The target is UPF0146 protein PYRAB01940 from Pyrococcus abyssi.

Target sequence: MIEVAEFIAREVKKGKVIEVGIGFYTRIAKRLKELGFDVLAIDINKDAVVNAKNSGLNAEVDDIFNPNISLYMGAKAIYSIRPTPEMMNYILKISKAVKVPAYIVPLTGDPVPQGMKLITYRGIPIYKWEP

Starting nanobody, numbered sequentially along the chain: EVQLVESGGGLVQPGGSLRLSCAASGFLFEMSVMSWVRQAPGKGLEWIGRIDTGSYTRYNPSLKSLVTISRDNSKNTLYLQMNSLRAEDTATYYCARNAPNSELLDYWGQGTTVTVSS

Backbone model:
Amino acid sequence: MIEVAEFIAREVKKGKVIEVGIGFYTRIAKRLKELGFDVLAIDINKDAVVNAKNSGLNAEVDDIFNPNISLYMGAKAIYSIRPTPEMMNYILKISKAVKVPAYIVPLTGDPVPQGMKLITYRGIPIYKWEP
Amino acid sequence: EVQLVESGGGLVQPGGSLRLSCAASGFLFEMSVMSWVRQAPGKGLEWIGRIDTGSYTRYNPSLKSLVTISRDNSKNTLYLQMNSLRAEDTATYYCARNAPNSELLDYWGQGTTVTVSS
């Protein structure tokens, strides 16, 4: 999965990037930070946010089903690793509202959300939407 | 400034139907959860339901069969469809915005009055 950080870095030259649903797996976000990105980690689970902060990441609690949209302003990309299909649709709505590309790494067999396209990077499936 | 303006209230006969509208401005409507609330004369506030940013609705169980909440994000407008109206549905109906990450309602309209009478 670390290859996802390299893919994002190739798509986004610099700036703010947002990982939605970071959970307890911080390696992708930390790799992007090492590559010079301003990374914001988002999760509804307060413990996941504390874990991300303890790992040296900027992180905020947010419910993407009732979001604080100001958190997403100024981003160059929004990405999420193995979100549920329901989360994919809400992530896409946020991306459209703030006019920022979305990148989703799905679970095997998850459908492609309407308006996104399937690409692959080094054998990893990625759903992509761009404004 | 956040503004919510309800319309479509009035007199309706028992068994009738009515659609209320709420015009929203001053915030990113499409990314806000929205609620309807009513207050019958002499009674407290009664939450009717809400609609989230993906148009998923949740209703007060006692009203679920009588109401439908919808939204049109291209018009910044929230709707409440009411059917099979009864005298006890006489109330002032309010459009309200849910605060981010919360069930709390942070902005309210002035309300529109619905009277169900013969």
């Amino acid at each position: 999965m670390i290859e996802v950080a390299e893919f994002i870095a190739r798509e986004v030259k610099k700036g703010k990037v947002i990982e939605v649903g970071i959970g307890f797996y911080t390696r992708i976000a930390k790799r992007l930070k090492e590559l010079g990105f301003d990374v914001l980690a988002i999760d509804i689970n307060k413990d996941a946010v504390v874990n991300a902060k303890n790992s040296g990441l900027n992180a905020e609690v947010d419910d993407i089903f009732n979001p604080n949209i100001s958190l997403y302003m100024g981003a160059k990309a929004i990405y999420s690793i193995r979100p549920t299909p329901e989360m994919m649709n809400y992530i896409l709505k946020i991306s459209k509202a703030v006019k920022v590309p979305a990148y989703i790494v799905p679970l095997t067999g998850d459908p492609v959300p309407q308006g996104m396209k399937l690409i692959t990077y080094r054998g990893i499936p990625i759903y992509k939407w761009e404004p | 400034e956040v503004q919510l303006v309800e319309s479509g209230g009035g007199l309706v006969q028992p068994g009738g139907s009515l659609r209320l509208s709420c015009a929203a401005s001053g915030f990113l409507f499409e990314m806000s959860v929205m609620s309807w609330v009513r207050q019958a004369p002499g009674k407290g506030l009664e939450w009717i339901g809400r609609i989230d940013t993906g148009s998923y609705t949740r209703y007060n169980p006692s009203l679920k069969s009588l109401v439908t909440i919808s939204r049109d994000n291209s018009k910044n407008t929230l709707y409440l469809q009411m059917n099979s109206l009864r005298a006890e549905d006489t109330a002032t109906y309010y459009c309200a915005r849910n605060a981010p990450n919360s069930e709390l309602l942070d902005y309210w309209g002035q309300g529109t009055t619905v009277t169900v009478s013969s």

Every structure and binding outcome here comes from computation rather than experiment.

The first mutant swaps Gly54 to Glu in the binder's CDR2, and is predicted to bind just as poorly as the start. Neither can be placed reliably on the target, so there are no contacts to compare. The start remains the incumbent, the best design so far.

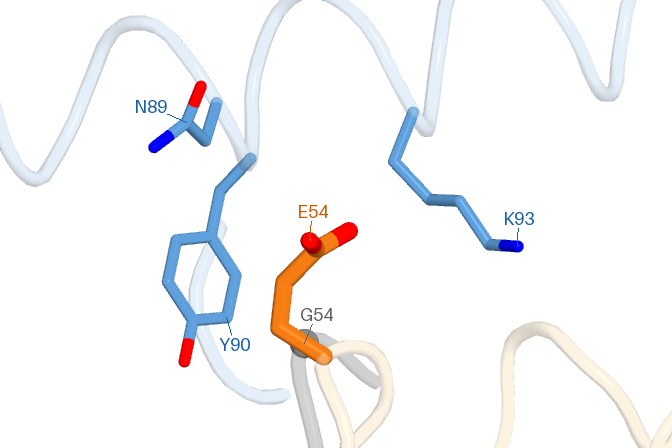
Gly54 to Glu, with the old residue in gray, the new one in orange, and target Asn89, Tyr90 and Lys93 in blue. Throughout, dashed lines are the polar contacts of just the one model drawn; the text follows the consensus of the predictions, so the two can differ.

Next, Met31 to Leu in CDR1 comes with Ser102 to His in CDR3. Against the incumbent, predicted binding is equally poor. The nanobody still has no dependable orientation, and neither swap is kept.

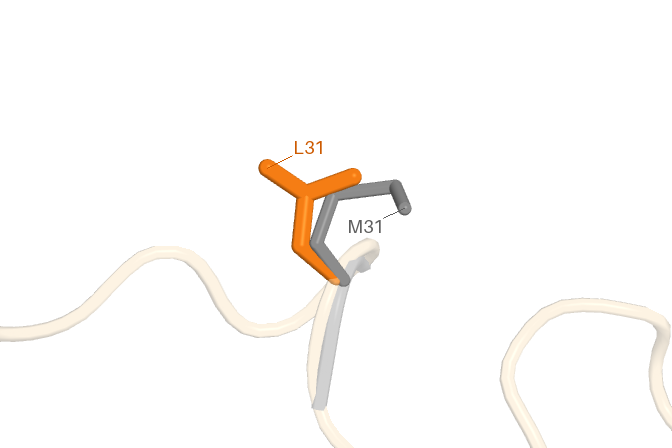
Met31 to Leu, with the old binder laid onto the new pose and no target residue near enough to draw.

Carrying Gly54 to Leu, the binder forms a far stronger predicted interaction than the incumbent does. A defined complex appears, with Leu54 lying against the target's helical residues Asn89, Tyr90 and Lys93. Leucine plausibly covers the tyrosine ring and the lysine's hydrocarbon stem, a job for which glycine has no side chain and glutamate is too polar. This mutant becomes the incumbent.

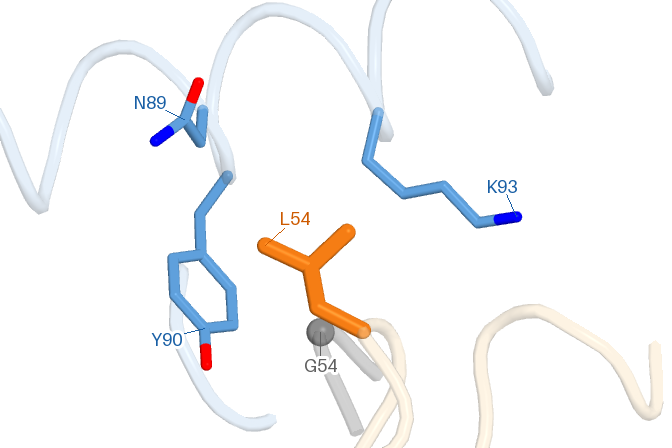
Gly54 to Leu beside target Asn89, Tyr90 and Lys93.

For Ser102 to Gln, the computed call is weakened binding relative to the incumbent. Both residues make the same backbone hydrogen bond to target Asn66, so the contacts do not explain the loss. Serine stays.

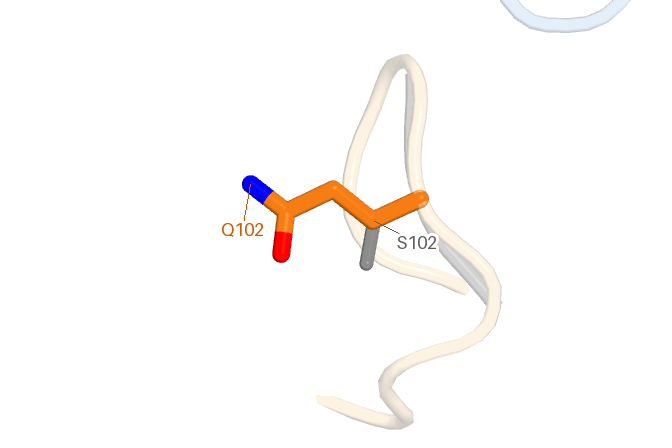
Ser102 to Gln, with no target residue close enough to show.

With Leu54 to Met and Asn101 to Tyr together, binding is expected to deteriorate. Met54 keeps target Tyr90 and Lys93 but loses Asn89. In CDR3, Tyr101 rests against target Ile44, Val61 and Asp63 and retains the main-chain bond with Asn66, but gives up asparagine's hydrogen bonds to Asp62 and the Asp63 backbone. The binder also loses the salt bridge from its Glu30 to target Lys93 and the bond from its Ser102 to Asn66. Either swap could be responsible, and both are dropped.

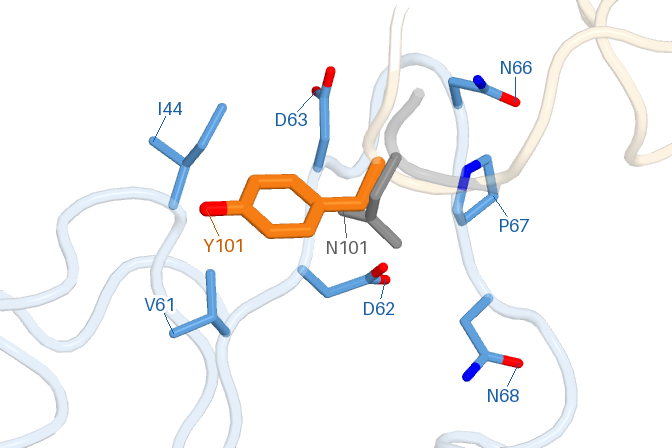
Asn101 to Tyr among target residues including Ile44, Val61, Asp62, Asp63 and Asn66.

Relative to the incumbent, Val33 to Glu in CDR1 makes the nanobody a much poorer predicted binder. Valine sits against Asn66 in a target loop, whereas the mutant has no trustworthy placement. Burying a charge beside that asparagine may be too costly. Val33 is retained.

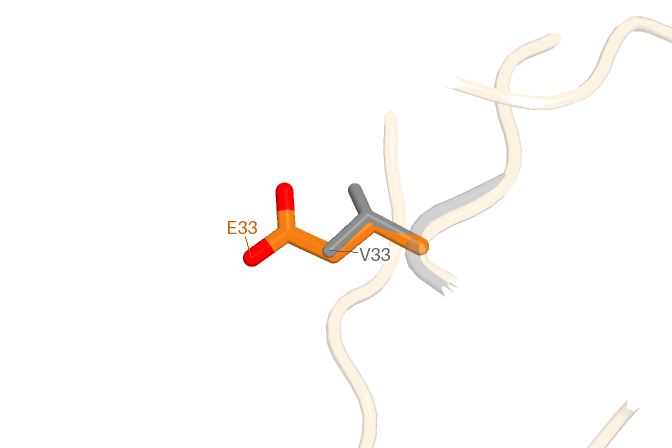
Val33 to Glu, with the old binder overlaid on the new pose and no target residue in drawing range.

Met31 to Phe, set against the incumbent, comes out far weaker in the prediction. Methionine nestles among target Pro67, Ile69, Lys93, Ile94 and Ala97, a largely nonpolar patch, and with phenylalanine the model finds no convincing complex. Since both are hydrophobic, shape is the likelier problem: a rigid ring may not fit where a flexible chain does. The incumbent stands.

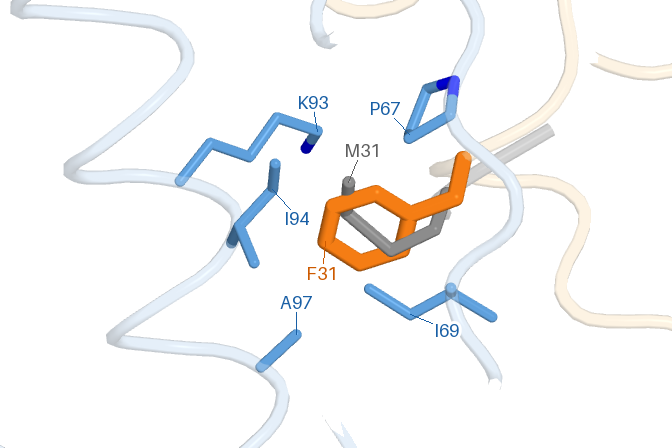
Met31 to Phe with target Pro67, Ile69, Lys93, Ile94 and Ala97.

With Pro100 to Tyr in CDR3, the modelled interaction roughly matches the incumbent's. Proline contacts target Asn68, and tyrosine reaches Pro67 as well. The added contact brings no clear benefit, perhaps because it is offset by losing proline's restraint on the loop. The swap is not carried forward.

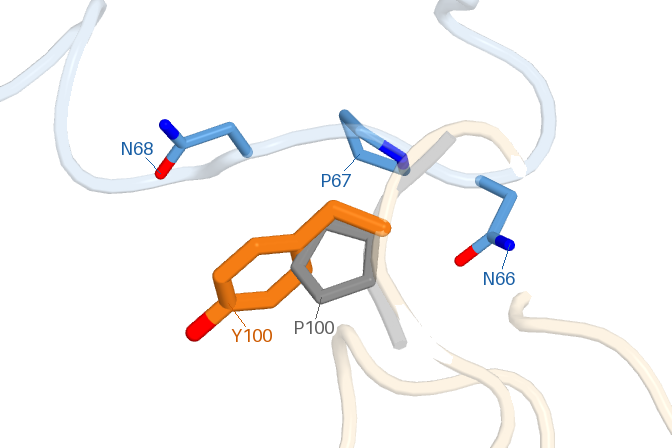
Pro100 to Tyr near target Asn66, Pro67 and Asn68.

Pairing Met31 to Leu with Thr53 to Ile gives a prediction of weakened binding. Leu31 holds target Ile69, Lys93, Ile94 and Ala97 but lets go of Pro67. In CDR2, Thr53 only grazes target Phe65, Tyr90 and Lys93, while Ile53 presses against Pro67, Tyr90 and Lys93. Binder Glu30 also gains a contact with target Ala97. This mutant alone cannot apportion the loss between the swaps, and it is set aside.

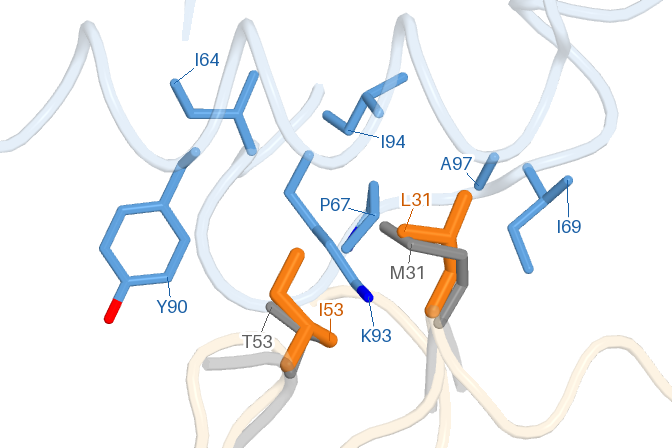
Met31 to Leu and Thr53 to Ile, with target residues including Pro67, Ile69, Tyr90, Lys93 and Ala97.

For the mutant combining Leu28 to Phe and Tyr56 to Ile, predicted binding improves slightly. In CDR1, Leu28 meets only target Ile69, while the larger ring extends to Met73 and Ala97. Binder position 56, in CDR2, just brushes target Tyr90 with either residue. The wider nonpolar coverage suggests Phe28 as the source, although the two swaps are not separated here. Both pass into the new incumbent.

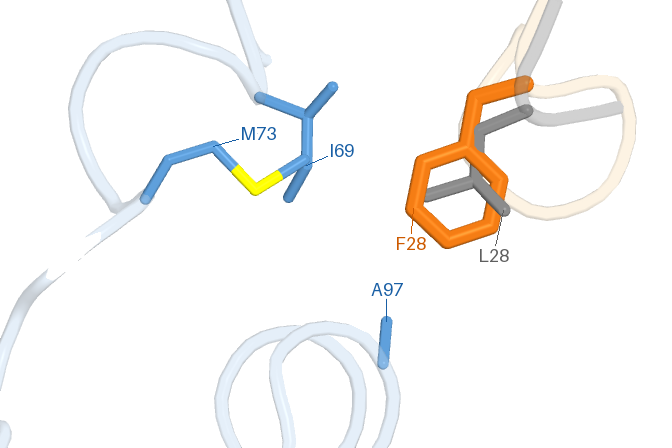
Leu28 to Phe beside target Ile69, Met73 and Ala97.

Compared with this incumbent, Leu54 to Phe yields a far poorer binder in the model. The ring touches the same target residues as leucine: Asn89, Tyr90 and Lys93. Elsewhere, however, binder Phe28 loses target Met73 and Ala97, and binder Glu30 loses its packing against Lys93. The extra bulk may shift the nanobody enough to loosen CDR1, which would make size as important as hydrophobicity at this position. Leu54 stays.

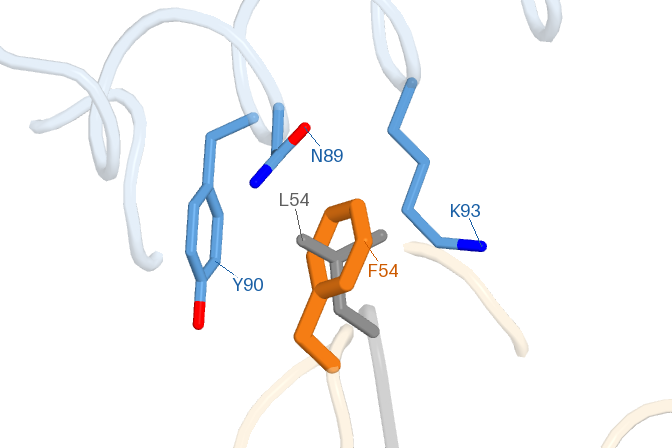
Leu54 to Phe against target Asn89, Tyr90 and Lys93.

Asn101 to Val is computed to be weaker than the incumbent. Valine still touches target Asp62 and preserves the main-chain bond with Asn66, but it loses contact with Asp63, and its side chain cannot hydrogen-bond to Asp62 or the Asp63 backbone. Tyrosine forfeits those same bonds, so this acidic stretch of loop seems to prefer a compact hydrogen-bond donor. Asparagine is kept.

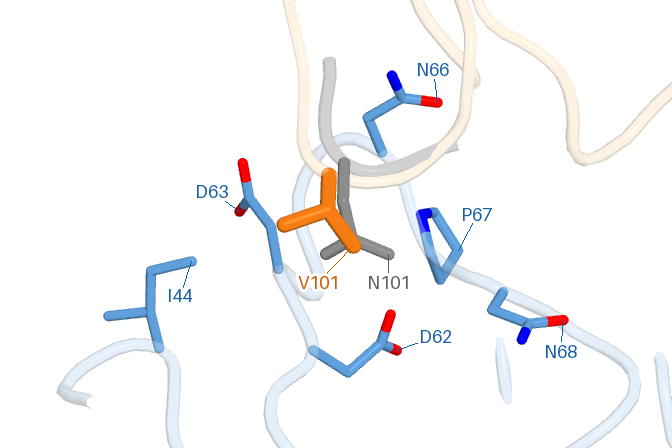
Asn101 to Val among target residues including Asp62, Asp63 and Asn66.

Carrying Ile56 to Val, the binder forms an interaction predicted to be about as strong as the incumbent's. Both side chains merely skim target Tyr90, so removing one carbon presumably costs little buried surface. The incumbent keeps Ile56.

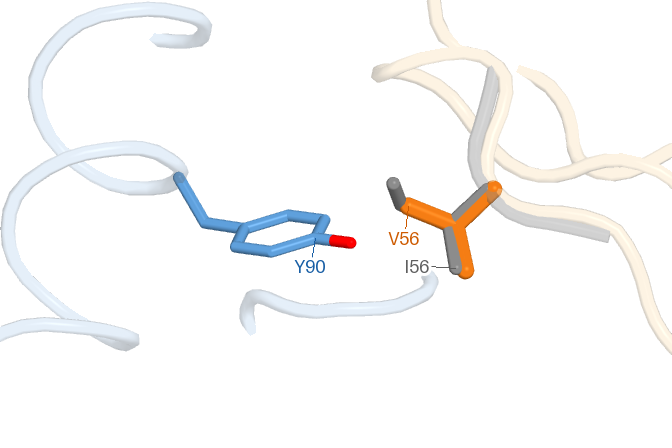
Ile56 to Val near target Tyr90.

The call for Met31 to Ile is greatly weakened predicted binding. The incumbent's methionine lies among target Ile69, Lys93, Ile94 and Ala97, but the mutant cannot be positioned with any certainty. Isoleucine branches close to the backbone and may fit this patch badly. Taken with the phenylalanine and leucine mutants, this suggests a preference for a slender, flexible chain, and Met31 remains.

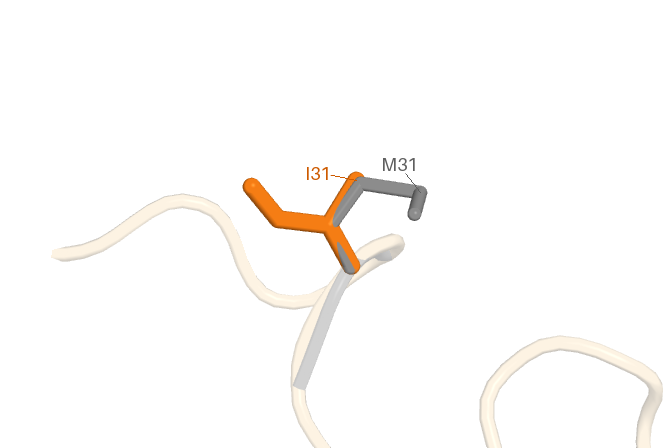
Met31 to Ile, with the old binder superposed on the new pose and no target residue near enough to appear.

When Ile56 to Tyr restores the starting residue, binding is expected to persist essentially unchanged. Tyrosine again makes only glancing contact with target Tyr90, while binder Met31 picks up target Pro67 and binder Glu30 stops packing against Lys93. Because this mutant has Phe28 without Ile56, it supports crediting the earlier slight gain to Phe28. The incumbent is unchanged.

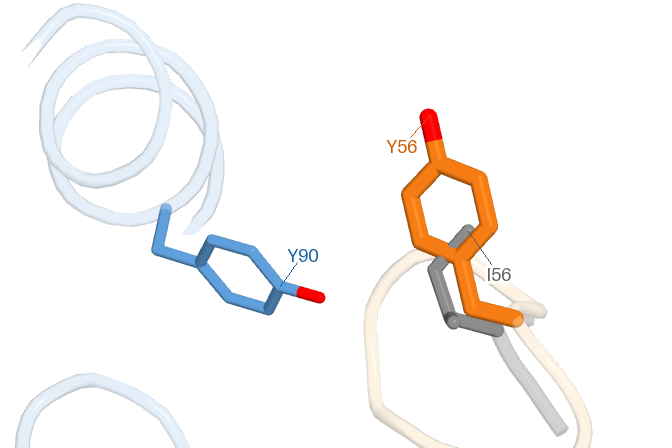
Ile56 to Tyr near target Tyr90.

Relative to the incumbent, Thr53 to Ile on its own makes the nanobody a better predicted binder. Threonine's marginal contacts with target Phe65, Tyr90 and Lys93 give way to firm packing against Pro67, Tyr90 and Lys93. Isoleucine keeps the branched shape but replaces the hydroxyl with an ethyl group, which probably fills the space between target loop and helix more fully. That points to Leu31 as the liability in the earlier pairing, although the background now differs at binder positions 28 and 56. Ile53 is carried forward.

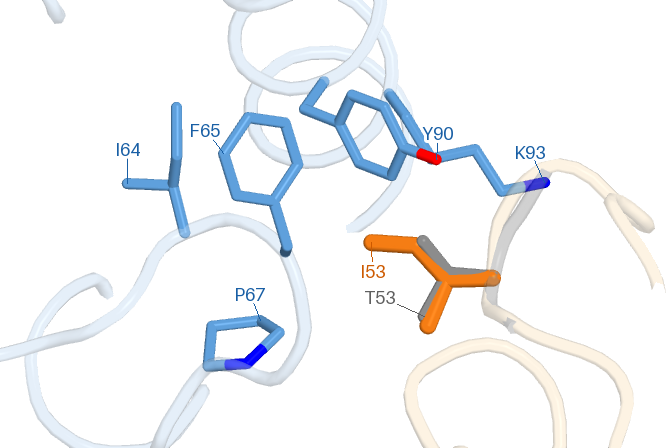
Thr53 to Ile with target Ile64, Phe65, Pro67, Tyr90 and Lys93.

This last mutant is the best overall, with a confidently modelled interface and far better predicted binding than the start. It carries Leu28 to Phe, Thr53 to Ile, Gly54 to Leu and Tyr56 to Ile.

Final sequence: EVQLVESGGGLVQPGGSLRLSCAASGFFFEMSVMSWVRQAPGKGLEWIGRIDILSITRYNPSLKSLVTISRDNSKNTLYLQMNSLRAEDTATYYCARNAPNSELLDYWGQGTTVTVSS

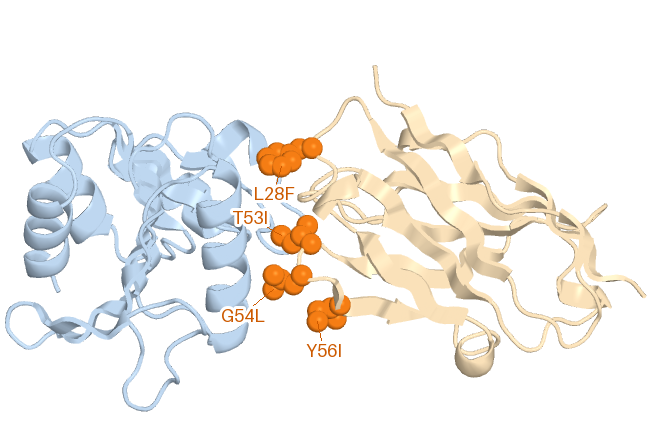
The whole final complex, with the target in pale blue, the binder in pale orange and side chains that differ from the start as orange spheres.

Against this target, the predictions favor closely fitted nonpolar side chains over the helical surface from Asn89 to Ala97 and nearby Pro67, Ile69 and Met73. In the binder's CDR2, that means medium-sized aliphatic residues: Leu54, which gives the largest gain, and Ile53 beside it. In CDR1, it means a flexible Met31, a small nonpolar Val33 against target Asn66 and, more modestly, an aromatic Phe28.

The favored polar contacts center on binder Asn101, which hydrogen-bonds to target Asp62 and the Asp63 backbone, while the main chain of binder Ala99, Asn101 and Ser102 engages target Asn66. The final model also has a salt bridge from binder Glu30 to target Lys93 and a hydrogen bond from binder Asp52 to target Tyr90, though no swap tests either directly. Binder positions 56 and 100 tolerate the alternatives tried.

On the binder, the predictions argue against glycine, glutamate or phenylalanine at 54, a ring or branched chain at 31, glutamate at 33, glutamine at 102, and giving up asparagine's hydrogen bonds at 101. Added hydrophobic bulk appears to help only where its shape fits and the neighboring contacts survive.